Designing a minibinder against a molybdopterin-dependent oxidoreductase

The target, from Actinopolymorpha alba, possibly one domain of the enzyme: MDFVQSRRGESDVSTSGPSHIDARHGLPPGQRWATDWKVLHYGPVPRVTDPSTWELRVGGATASGQEHLLTLATLQSLPQVSVRGDLHCVSGFSVPDLAWEGIPAGALLQLVPPREDVSWVLACAQYGYSANLTLADFRSEGTLLATRVGGQPLPPERGGPLRLVAPHLFAWKGPKWLRSIEYLTEERRGFWEERGYHNTGDPWSGQRYSYQEDG

The 64-residue starting binder: MDYDNMTKEELLAELRKMFEENGGIYELSDDDDDDDDEILKEQLRFLAKFVEKYAKPGENWQAV

The site includes the target's K38 to G43 stretch, a patch from C89 to F93, and an aromatic face with F191, W192, Y197 and Y209. The binder meets it with two helices, a long acidic loop and a final strand. Every structure and outcome here is computed, and none is measured. Each mutant is made from the running best and compared with it.

Should we expect L40K/Q43G to boost binding? No, a large decline is predicted. In the starting binder's second helix, L40 rests on the target's F93, while Q43 lies against the target's S91 and Y197 and hydrogen-bonds to Y197. The mutant has no reliable modelled placement. Putting a charge beside an aromatic ring could hurt, as could stripping a side chain and loosening the helix with glycine.

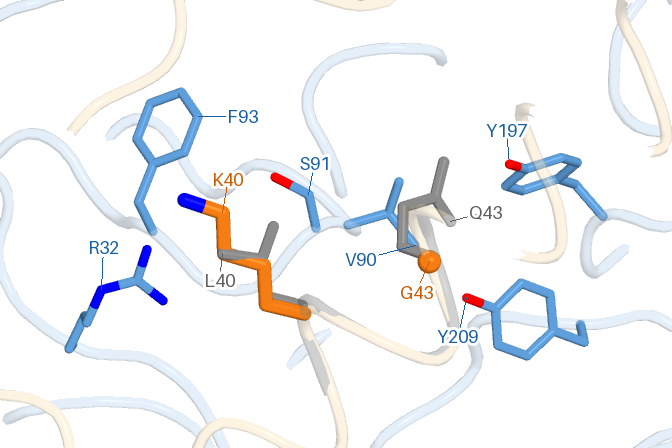
Binder swaps L40K/Q43G near target S91, F93 and Y197, with old side chains gray, new ones orange and target residues blue. These views use one predicted model apiece and draw its polar contacts as dashes; the text goes by what most predictions agree on, which may be fewer bonds.

What's the likely effect of G23K/I39Y? Likely a large loss in binding. The binder's loop residue G23 only grazes the target's G43 and P44, and I39, in the second helix, sits against the target's G30 and R208. Again the mutant cannot be placed with confidence. Tyrosine may be too bulky here, but lysine could share the blame.

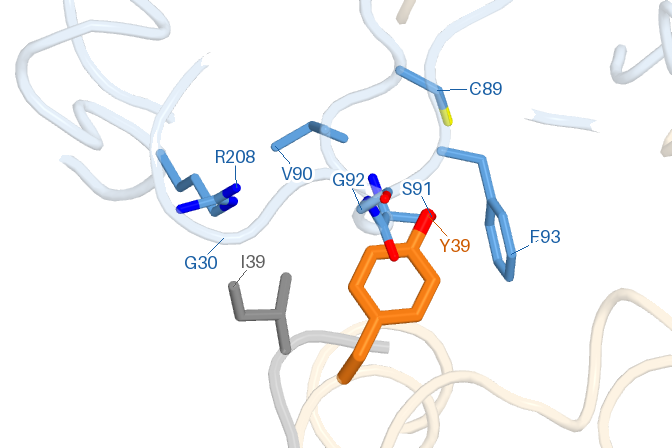
Binder swap I39Y, laid onto the earlier pose, near target G30, S91 and R208.

Is predicted binding stronger or weaker with I39Q alone? Weaker. Glutamine hardly reaches the target's G30 and R208, and the binder's Q43 loses its hydrogen bond to the target's Y197, though it finds another to the G92 backbone. Isoleucine's compact, nonpolar shape probably helps seat this helix.

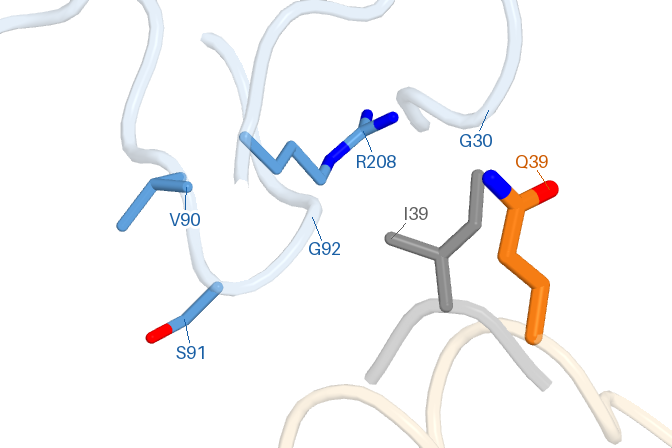
Binder swap I39Q near target G30 and R208.

Should we expect Q43E to improve binding? Yes, a boost is likely. Glutamate keeps glutamine's contacts with the target's S91, Y197 and Y209, adds a side-chain hydrogen bond to Y209, and touches V90. A carboxylate of the same reach seems well suited to accepting bonds from tyrosine hydroxyls. This mutant becomes the running best.

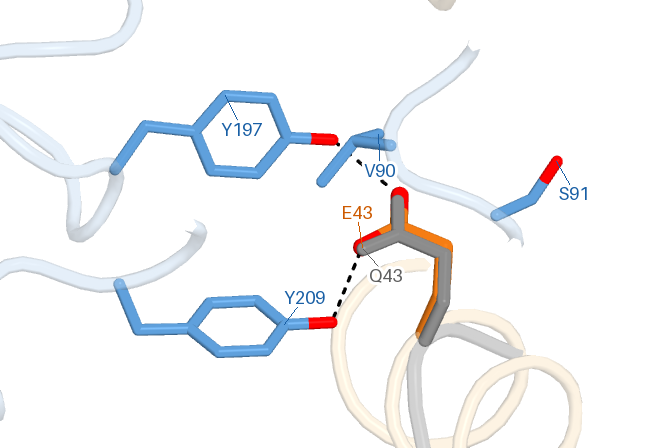
Binder swap Q43E near target V90, S91, Y197 and Y209.

What is G23E likely to do? Likely no real change in binding. The new side chain leans on the target's P44, which glycine only brushed, and the binder's N22 gains a backbone bond to the target's G43. These additions apparently count for little, and G23 stays.

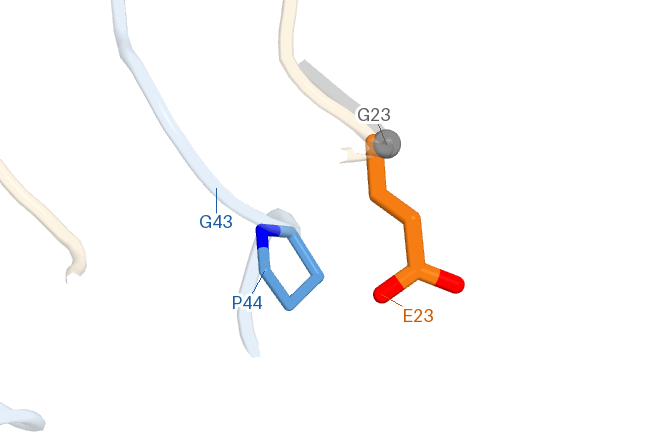
Binder swap G23E near target G43 and P44.

Which word fits the modelled binding of N22R/E43D, stronger or weaker? Weaker, by a wide margin. At the binder's position 22, in the first helix, arginine lies on the target's Y42 as asparagine did. Aspartate still hydrogen-bonds to the target's Y197 and Y209, and adds S91, but no longer nestles against V90 and Y197. The shorter side chain may fit less snugly, although arginine's effect cannot be separated.

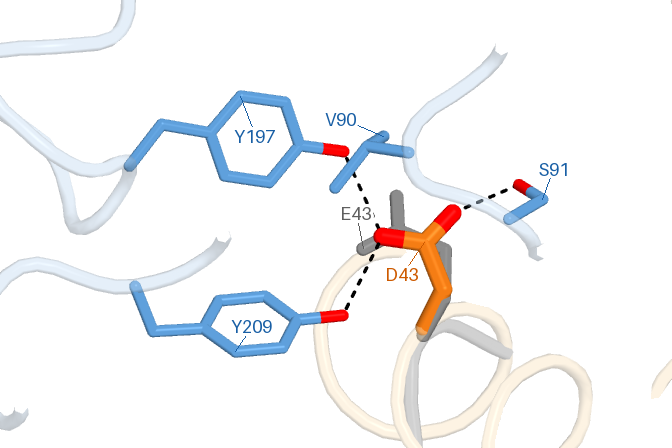
Binder swap E43D near target V90, S91, Y197 and Y209.

Should we expect a boost from E27P/E42D? No, expect a steep decline in binding. The binder's loop residue E27 pairs its backbone with the target's V39. Proline, which has no amide hydrogen, stays close but loses the hydrogen bonds. In the second helix, E42 lies on the target's Y209 and bonds to Y211, whereas aspartate scarcely touches Y209 and misses Y211. Either loss could explain the result.

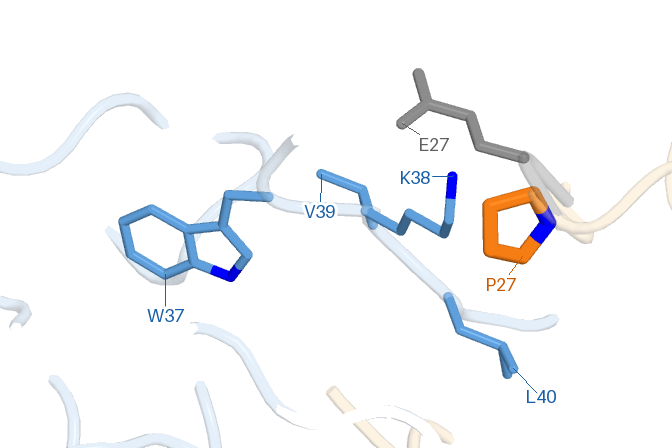
Binder swap E27P near target K38, V39 and L40.

What's the likely effect of F19W/G23M? Likely a large loss in binding. In the binder's first helix, F19 covers the target's H41 and Y42. Tryptophan keeps these contacts, reaches the target's L40 and bonds to the H41 backbone, while methionine settles on P44. Some contacts elsewhere come and go, but nothing clearly explains so large a drop.

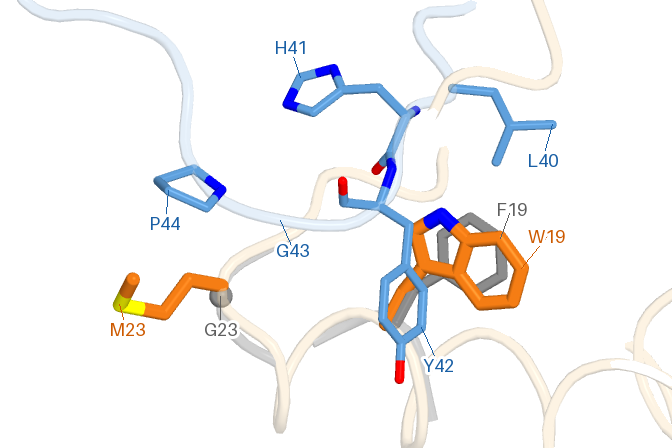
Binder swaps F19W/G23M near target L40, H41, Y42 and P44.

Is W61F/A63I predicted to bind more strongly or more weakly? More strongly. Both swaps sit in the binder's final strand. Phenylalanine preserves tryptophan's backbone pairing with the target's Y42 and its contacts with Y42, F191 and W192, and also touches Y129. Where alanine made only glancing contact, isoleucine lies against the target's L40 and pairs with its backbone. Isoleucine favors strands and may steady this one, though neither swap is tested alone. Both join the running best.

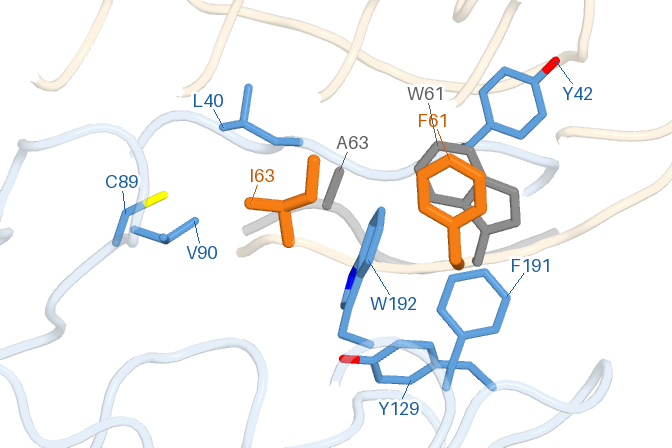
Binder swaps W61F/A63I near target L40, Y42, Y129, F191 and W192.

Should we expect F61I to boost binding? No, expect about the same. Isoleucine gives up the target's Y129 but holds on to Y42, F191 and W192, along with the backbone pairing. This position seems to accept a sizeable hydrophobic side chain with or without a ring. F61 stays.

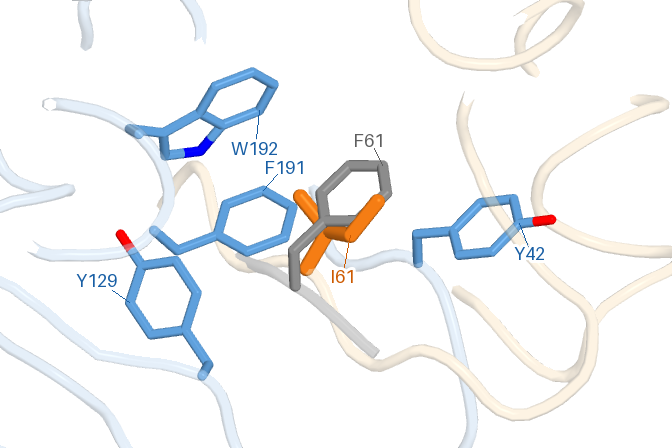
Binder swap F61I near target Y42, Y129, F191 and W192.

What is the likely result of I25T/E43I? Likely a large loss in binding, and the modelled binder shifts position. Its loop residue I25 lies on the target's V39 and H41 and pairs with the H41 backbone, but threonine pairs with the target's G43 instead. Isoleucine at 43 loses glutamate's bonds to the tyrosines and ends up against the target's K38, L40 and F93. Two anchors probably fail together, so neither swap can take all the blame.

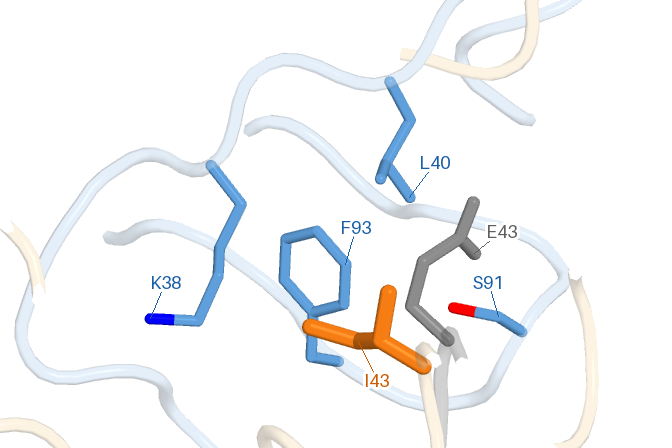
Binder swap E43I, with the old binder laid onto the new pose, near target K38, L40, S91 and F93.

Would you call the predicted binding of D35I/E59S stronger or weaker? Stronger. D35, in the binder's acidic loop, has no lasting contact with the target, whereas isoleucine rests on the target's G92 and F93. In the loop before the final strand, serine touches the target's Y42 where glutamate touched F191. The binder's N22 also gains a hydrogen bond to Y42, and its D32 trades a salt bridge with the target's R32 for one with K38. Covering the F93 ring is a plausible source of the gain, but the swaps come as a pair, and both enter the running best.

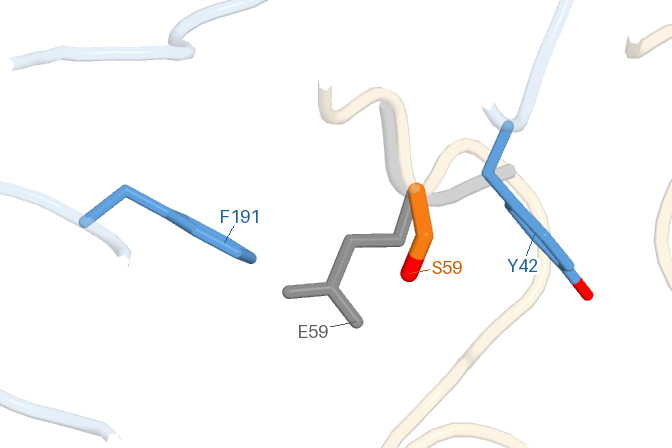
Binder swap E59S near target Y42 and F191.

Should we expect V64L to strengthen binding? No, expect little change. The binder's last residue sits among the target's L40, L87, C89 and A171, with backbone bonds to L40 and K176. Leucine keeps the bonds and exchanges A171 for F93. The pocket appears to suit either aliphatic side chain, and V64 stays.

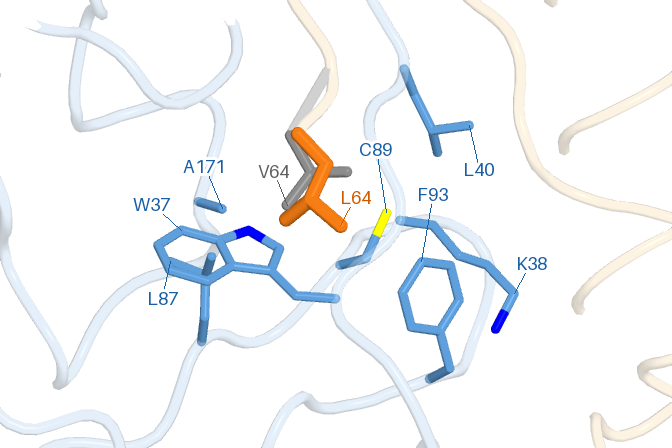
Binder swap V64L near target L40, L87, C89, F93 and A171.

What's the likely effect of L47M? Likely no real change in binding. In the binder's second helix, methionine lies on the target's W192 just as leucine does. Similar size and nonpolar character probably make them interchangeable, and L47 stays.

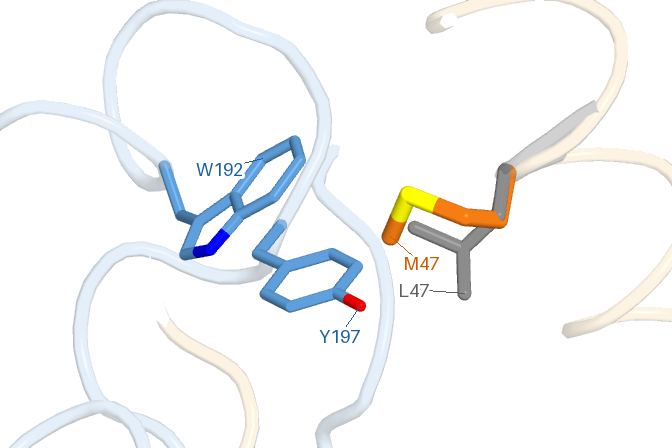
Binder swap L47M near target W192 and Y197.

Is binding with L47F/V64F predicted to be stronger or weaker? Much weaker. Both rings touch more of the target: F47 adds Y197, and F64 adds W37, F93 and V95. Meanwhile the binder's E43 loses its packing against the target's Y197 and its backbone bond to Y209. The extra bulk may crowd the interface, though which ring matters more is unresolved.

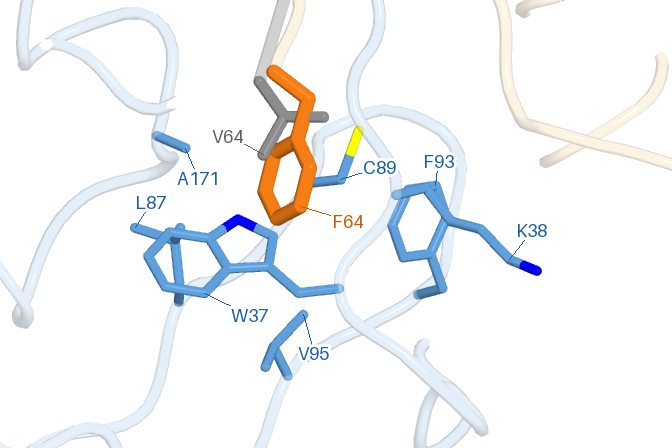
Binder swap V64F near target W37, L87, C89, F93, V95 and A171.

The best design overall carries D35I/Q43E/E59S/W61F/A63I. It has a confidently modelled interface and is predicted to bind far better than the start.

Its sequence: MDYDNMTKEELLAELRKMFEENGGIYELSDDDDDIDDEILKEELRFLAKFVEKYAKPGSNFQIV

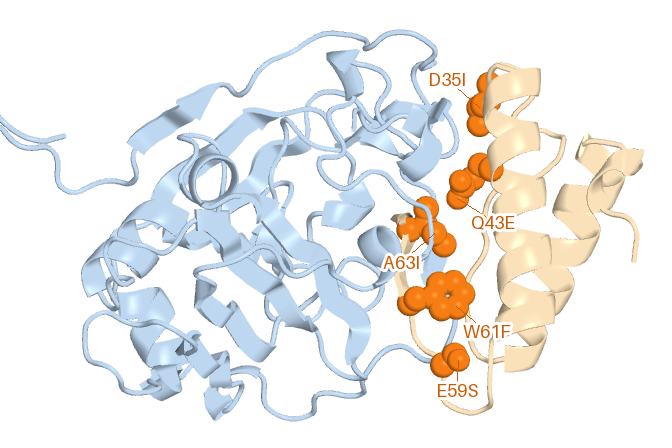
The final complex, with the target pale blue, the binder pale orange and side chains that differ from the start as orange spheres.

For this target, the predictions favor a binder that pairs backbones with the V39 to Y42 stretch, here through binder positions 25, 27, 61, 63 and 64. They favor glutamate at binder position 43, reaching the target's Y197 and Y209, and isoleucine over glutamine at 39. Hydrophobic side chains of moderate size suit the pockets: leucine or methionine at 47, phenylalanine or isoleucine at 61, and valine or leucine at 64. Isoleucines at 35 and 63 and serine at 59 are also favored, with evidence only from paired swaps.

The cautions likewise come mostly from pairs. The predictions favor keeping the binder's F19, I25 and E42, and avoiding proline at 27, shortened or nonpolar side chains at 43, and added aromatic bulk at 39, 47 and 64. Touching more of the target helps little, it seems, unless the side chain fits and the backbone pairing and tyrosine hydrogen bonds stay in place.